# Substitutions in a nanobody against a Bacillaceae spore coat protein

The target, a spore coat protein from Bacillaceae: MGLRCLCGVDSKTVVNVSLKTSDCRRNGPLTITVDACASRLALSSVSATFVDQNGRNPNRSFSFSSTSIQVVSCTQDNGTCIVRLAGMGLVSGETTPRQFIIAFRNNPDPAADQIIRFSITGFVDLVRIAYLKPDLTFIGCL

The starting nanobody, numbered sequentially along its chain: QVQLQESGGGLVQAGGSLRLSCAASGSISSIDSMGWYRQAPGKQREFVAISYGGILFYAGSVKGRFTISRDNAKNTVYLQMNSLEPEDTAVYYCNVYTIYDNYWGQGTQVTVSA

Every structure and every verdict on binding here came from prediction, not measurement.

## Design 1: D32E

D32E was a large loss for predicted binding. In the starting nanobody, Asp32 of CDR1 formed salt bridges with the target's Arg84 and Arg117. Glutamate kept the charge, yet the variant could not be placed reliably, which suggested that side-chain length mattered too. The starting sequence remained the incumbent, the best design so far.

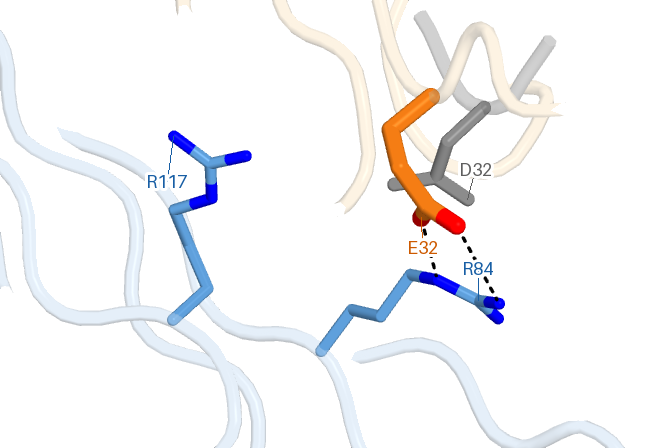
D32E, with the old side chain in gray, the new one in orange, and target residues Arg84 and Arg117 in blue. The close-ups each come from a single predicted structure, whose polar contacts are dashed; only those that persist from model to model count as bonds in the text.

## Design 2: F57M and Y97F

The variant with F57M and Y97F was predicted to bind more strongly than the incumbent. In CDR2, Phe57 had rested against the target's Gln70, Gly87 and Met88; Met57 kept these contacts and added Ala86, perhaps because a flexible chain followed the strand surface better than a ring. In CDR3, Phe97 lay against the target's Arg117, as tyrosine had, and also reached Ser119. Neither substitution could be credited alone, and both were carried forward.

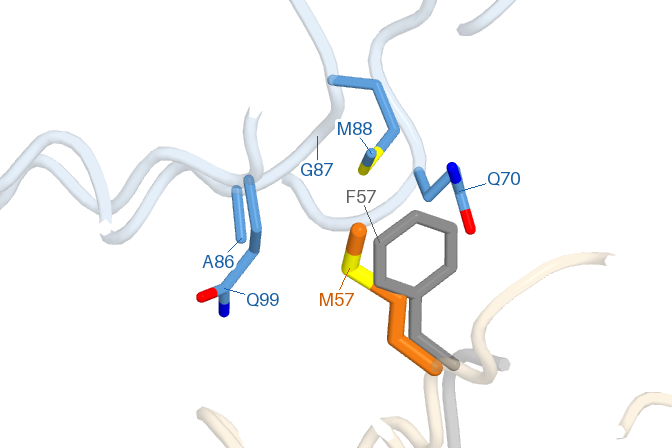
F57M beside target residues Gln70, Ala86, Gly87, Met88 and Gln99.

## Design 3: I50Y and Y100T

With I50Y and Y100T, the modelled interaction was severely undermined. Ile50 of CDR2 had only grazed the target's Gln99 and Ile101, while Tyr100 of CDR3 had leaned on its Ile129. No dependable binding geometry emerged for the variant. Crowding at position 50, loss of the ring at position 100, or both could have been responsible, and the pair was dropped.

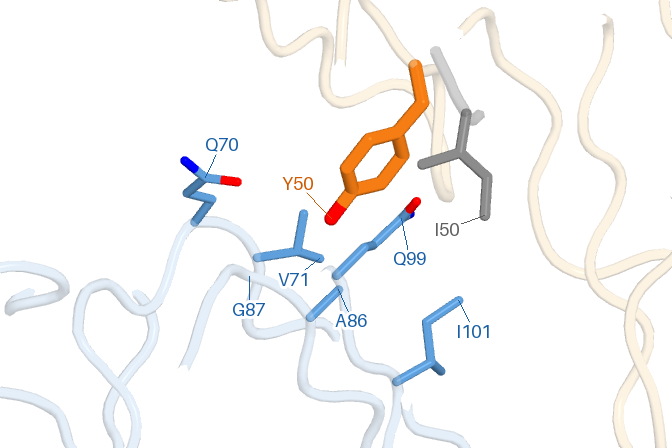
I50Y among target residues including Val71, Ala86, Gln99 and Ile101.

## Design 4: D32G

D32G probably impaired binding, and by a wide margin in the prediction. Glycine removed the carboxylate that had paired with the target's Arg84 and Arg117, and the nanobody's position became uncertain. The lost charge was a likely cause, possibly compounded by a more flexible CDR1. Asp32 stayed.

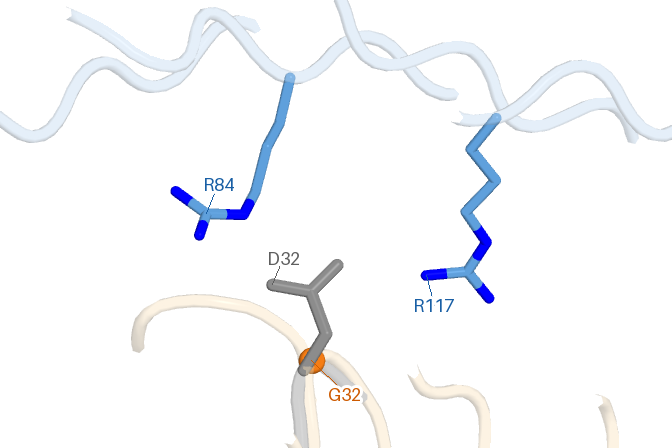
D32G, laid onto the earlier design's pose, with target residues Arg84 and Arg117.

## Design 5: D32Q

With D32Q engineered into it, the nanobody was expected to be a much looser partner. Glutamine can form hydrogen bonds but could not replace the salt bridges to the target's Arg84 and Arg117, and again no convincing complex was found. Together with the glutamate result, this implied a need for both negative charge and short reach. The incumbent stood.

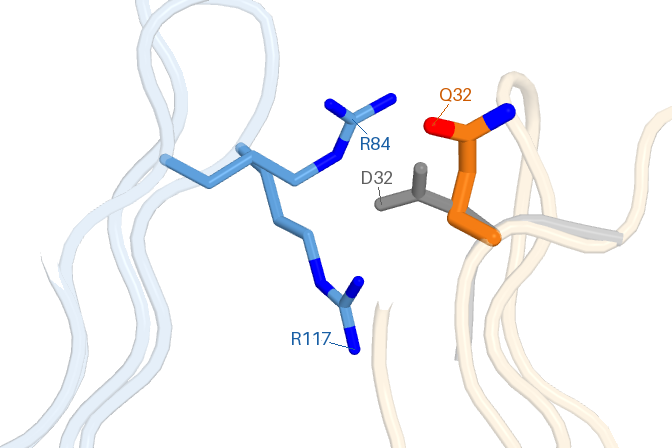
D32Q, superimposed on the earlier design's pose, near target residues Arg84 and Arg117.

## Design 6: Y52V

Y52V was a loss for computed binding. Tyr52 of CDR2 had nestled against the target's Arg84, Ala86 and Ile101 and hydrogen-bonded to the backbone of its Ile102. Valine merely brushed the target's Arg84 and Arg117. It was apparently too short to make up in packing for what the ring and hydroxyl had provided, and it was not kept.

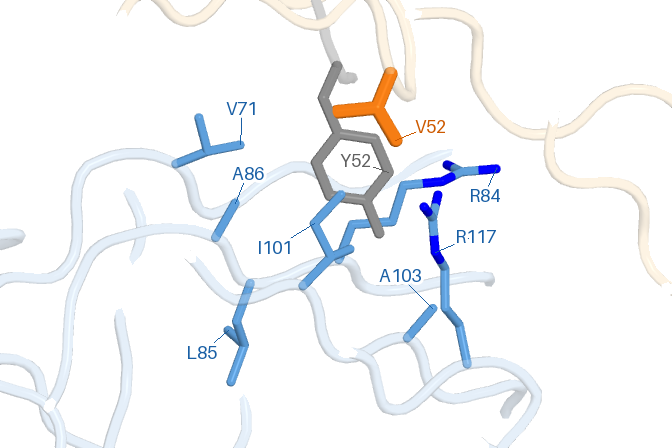
Y52V with target residues including Arg84, Ala86, Ile101 and Arg117.

## Design 7: I99L

The I99L variant was modelled as binding more strongly than the incumbent. Ile99 of CDR3 had made only glancing contact with the target's Arg105 and Ile116, whereas Leu99 settled against Ile116. Leucine is the same size but branches farther from the backbone, which plausibly brought its methyl groups closer to this hydrophobic partner. I99L joined the incumbent.

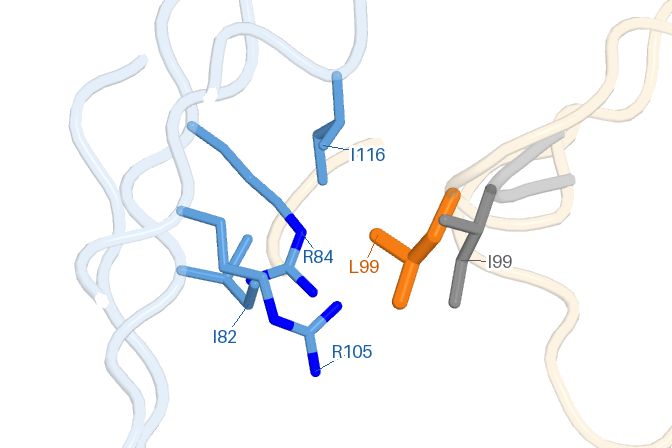
I99L beside target residues Ile82, Arg84, Arg105 and Ile116.

## Design 8: Y52Q

Owing to Y52Q, the predicted interaction was greatly weakened. In the incumbent, Tyr52 touched the target's Val71 as well as Arg84, Ala86 and Ile101, and still bonded to the Ile102 backbone. With glutamine, the nanobody had no trustworthy placement. A polar amide probably suited this largely nonpolar patch poorly, and the substitution was discarded.

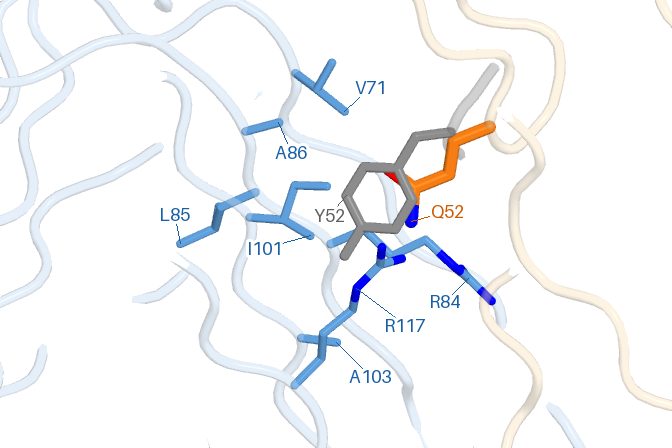
Y52Q, laid onto the earlier design's pose, with target residues including Val71, Arg84, Ala86 and Ile101.

## Design 9: G53Y

G53Y was predicted to impair binding severely. Gly53 of CDR2 had hydrogen-bonded through its backbone to the target's Ser73; Tyr53 instead lay against Thr75 and Arg84. Elsewhere, the nanobody's Phe47 gained contact with target Met88, and its Thr98 made a backbone hydrogen bond to target Arg117.

However, hydrogen bonds vanished between nanobody Ser33 and target Arg117, and between nanobody Tyr52 and target Ile102. The bulky ring seemed to gain new contacts at the cost of better ones, so Gly53 was retained.

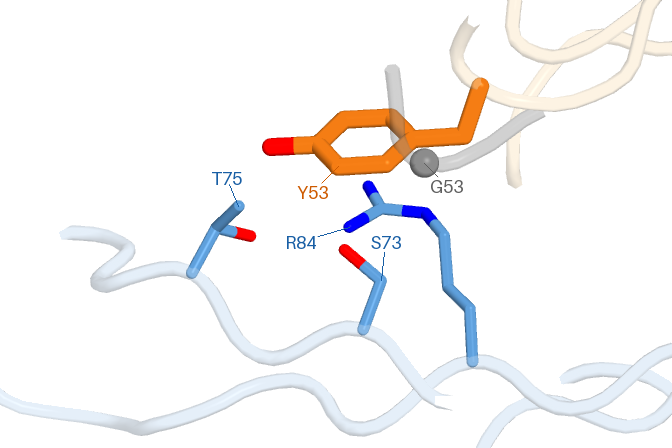
G53Y near target residues Ser73, Thr75 and Arg84.

## Design 10: L99F

Introducing L99F gave the target a far looser predicted partner. Phe99 kept leucine's contact with the target's Ile116 and added Ile82, while nanobody Phe97 picked up target Ser119. Yet the nanobody's Tyr100 came away from target Ile129. Accommodating the ring may have disturbed CDR3, a reminder that extra contacts need not mean a better fit. Leu99 stayed.

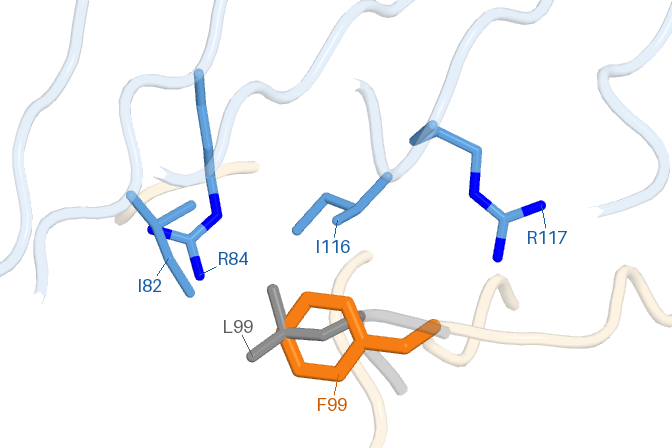
L99F with target residues Ile82, Arg84, Ile116 and Arg117.

## Design 11: M57N and Y100Q

M57N and Y100Q together were a heavy loss for modelled binding. The nanobody's Met57 had covered the target's Gln70, Gly87, Met88 and Gln99, while its Tyr100 had hydrogen-bonded to target Arg105 and rested on Ile129. With smaller, polar amides at both positions, the complex could not be modelled with confidence. Lost packing was a plausible cause, although the two effects could not be separated. Neither substitution was kept.

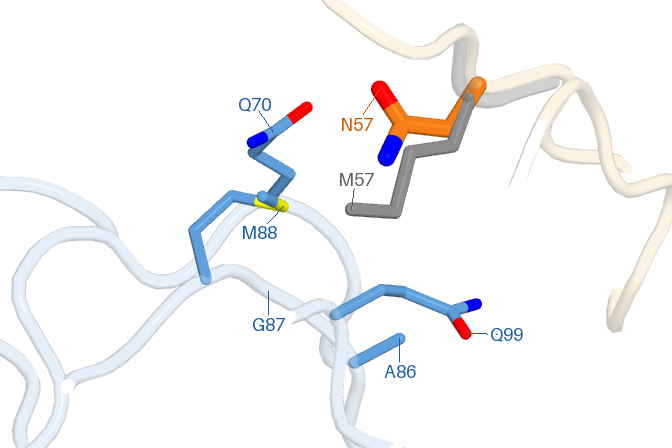
M57N, superimposed on the earlier design's pose, with target residues Gln70, Ala86, Gly87, Met88 and Gln99.

## Design 12: L99Y

The L99Y variant was computed to bind much less strongly than the incumbent. Tyr99 traded leucine's packing against the target's Ile116 for a hydrogen bond to its Arg84. Nanobody Tyr52 lost touch with target Val71, and nanobody Tyr100 again left target Ile129. Both aromatic residues at position 99 thus cost the same neighboring contact, suggesting that a ring was too bulky there. The incumbent was unchanged.

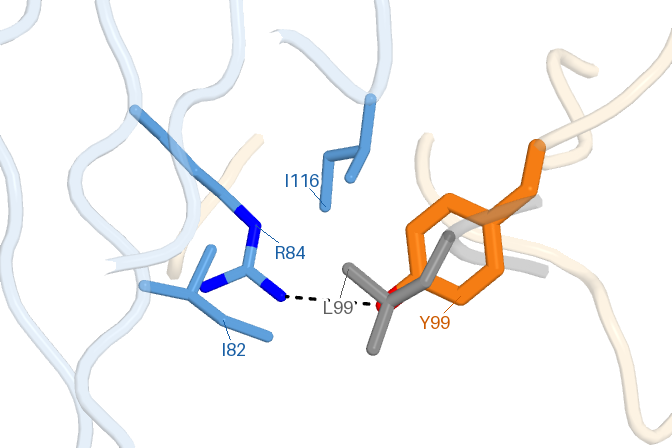
L99Y beside target residues Ile82, Arg84 and Ile116.

## Design 13: I55K

Through I55K, the predicted interaction was reinforced. Lys55 of CDR2 lay against the target's Val71, just as isoleucine had, while nanobody Tyr52 lost its contact with that valine. Lysine can pack with its hydrocarbon stem and leave its charge in water, but the contacts did not explain the gain. I55K was carried forward.

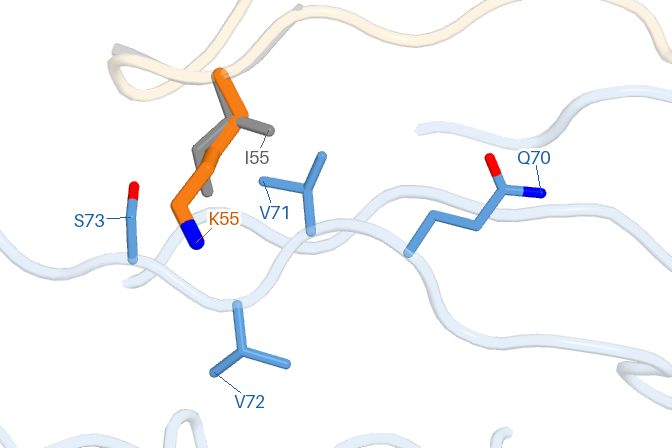
I55K alongside target residues Gln70, Val71, Val72 and Ser73.

## Design 14: I50Q

I50Q probably did considerable harm to binding, according to the prediction. Where Ile50 had skimmed the target's Gln99 and Ile101, Gln50 formed a hydrogen bond to Gln99. The nanobody shifted, however: its Ser33 lost the bond to target Arg117, and its Met57 left target Gly87 and Met88. The new polar contact apparently did not repay that displacement, and Ile50 remained.

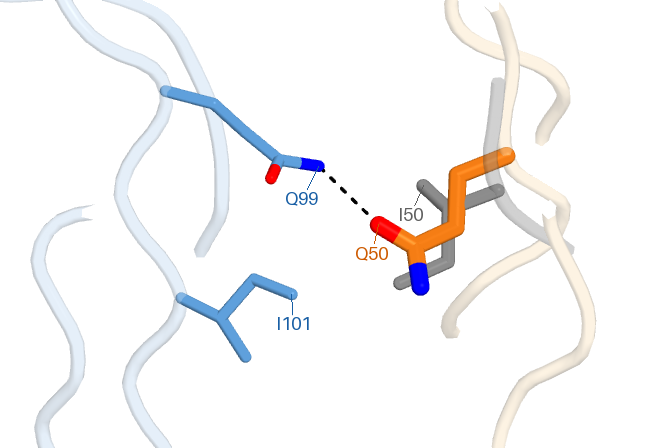
I50Q with target residues Gln99 and Ile101.

## Design 15: Y52G

With Y52G built in, the nanobody was expected to hold the target far more loosely. Glycine left no side chain to meet the target's Arg84, Ala86 and Ile101 or to bond with the Ile102 backbone, and no reliable arrangement was found. This patch presumably needed filling, and the substitution was rejected.

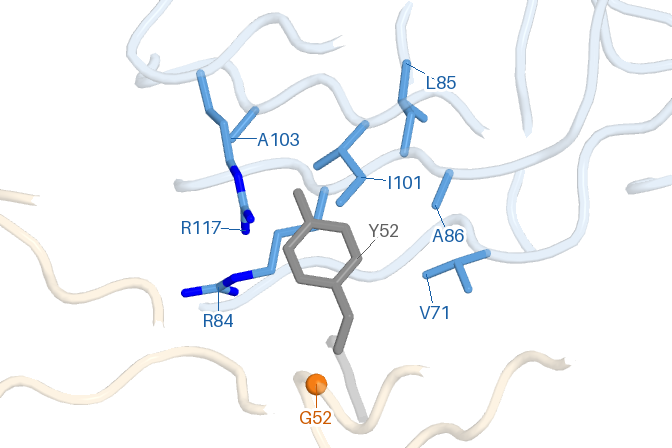
Y52G, laid onto the earlier design's pose, with target residues including Arg84, Ala86 and Ile101.

## Design 16: I50P

I50P was a major loss for predicted binding. Isoleucine's light contact with the target's Gln99 and Ile101 gave way to a faint one with Val72 as the nanobody moved. Its Ser33 lost the hydrogen bond to target Arg117, and its framework Tyr37 lost both bonding and packing with target Gln99. Proline, which constrains the backbone and lacks an amide hydrogen, may have distorted the start of CDR2. The incumbent stood.

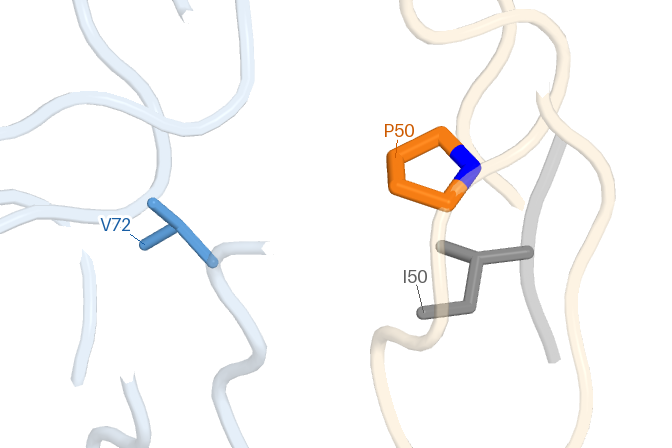
I50P, with the old binder laid onto the new pose, near target residue Val72.

## Design 17: Y52H

The Y52H variant was predicted to bind far less strongly than the incumbent. Tyrosine's packing against the target's Arg84, Ala86 and Ile101, and its bond to the Ile102 backbone, gave way to an uncertain placement. Histidine is aromatic but smaller and more polar, so a ring alone seemed insufficient. It was not adopted.

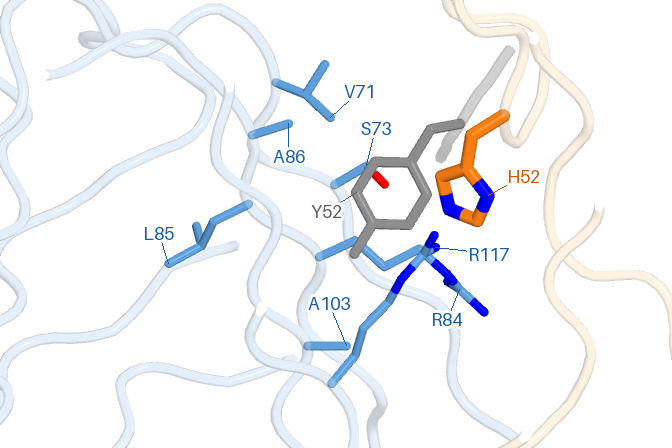
Y52H, superimposed on the earlier design's pose, with target residues including Val71, Ser73, Arg84 and Ala86.

## Design 18: Y52I

As a result of Y52I, the modelled interaction was strengthened. Ile52 gave up tyrosine's contact with the target's Ala86 and the hydrogen bond to Ile102, but kept Arg84 and Ile101 and added Val71. The nanobody's Asp32 also gained packing against target Arg84.

The hydrogen bond was therefore dispensable in this setting. Sufficient nonpolar bulk seemed the best explanation across this position, with glycine and valine too small and glutamine and histidine too polar, although the incumbent differed among these comparisons. Y52I was kept.

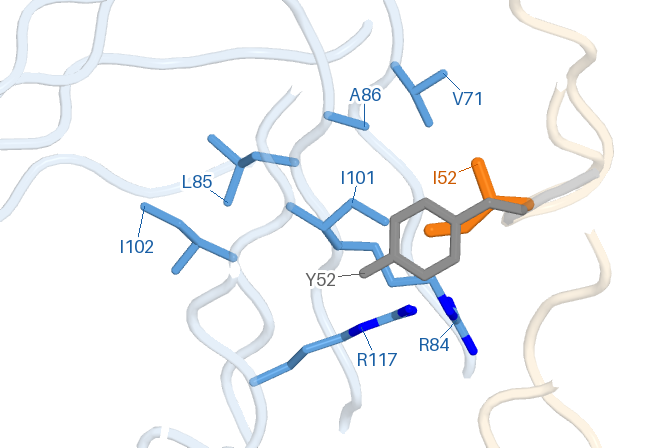
Y52I among target residues including Val71, Arg84, Ala86, Ile101 and Ile102.

## The design with Y52I, I55K, F57M, Y97F and I99L

Design 18 was the best overall, and its five accumulated substitutions gave far stronger predicted binding than the starting nanobody had.

Its sequence: QVQLQESGGGLVQAGGSLRLSCAASGSISSIDSMGWYRQAPGKQREFVAISIGGKLMYAGSVKGRFTISRDNAKNTVYLQMNSLEPEDTAVYYCNVFTLYDNYWGQGTQVTVSA

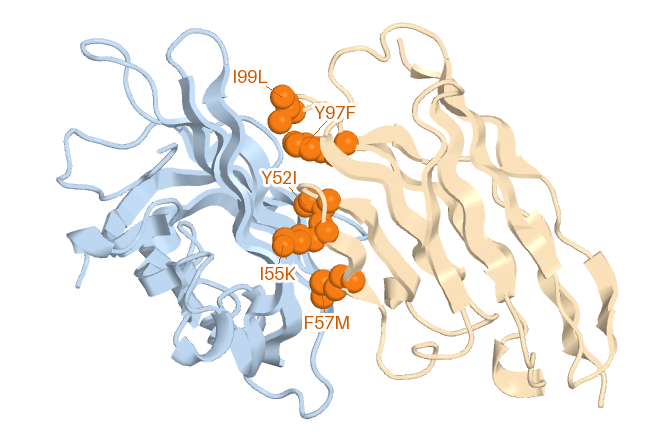
The whole final complex, with the target pale blue, the nanobody pale orange, and side chains that differ from the start as orange spheres.

## What this target wanted from a binder

On this site, built mostly of strands, the predictions favored keeping the nanobody's polar anchors. Short, acidic Asp32 paired with target Arg84, Ser33 bonded to target Arg117, and the backbone of Gly53 bonded to target Ser73. Framework residues also took part, though none was varied: Tyr37 and Phe47 met target Gln99, and Gln44 bonded to target Arg98.

Around these anchors, the predictions favored well-fitted aliphatic side chains: isoleucine at 52 against the target's Val71, Arg84 and Ile101, and leucine at 99 against its Ile116. Lysine was preferred to isoleucine at 55, beside target Val71. Met57, over the target's Ala86 to Met88, and Phe97, against its Arg117, were supported only as a pair. Ile50 was best left alone despite its light contacts.

The predictions disfavored lengthening or neutralizing Asp32, small or polar residues at 52, tyrosine at 53, aromatic rings at 99, and glutamine or proline at 50. Keeping Tyr100 also looked prudent, although it was only ever replaced alongside another substitution.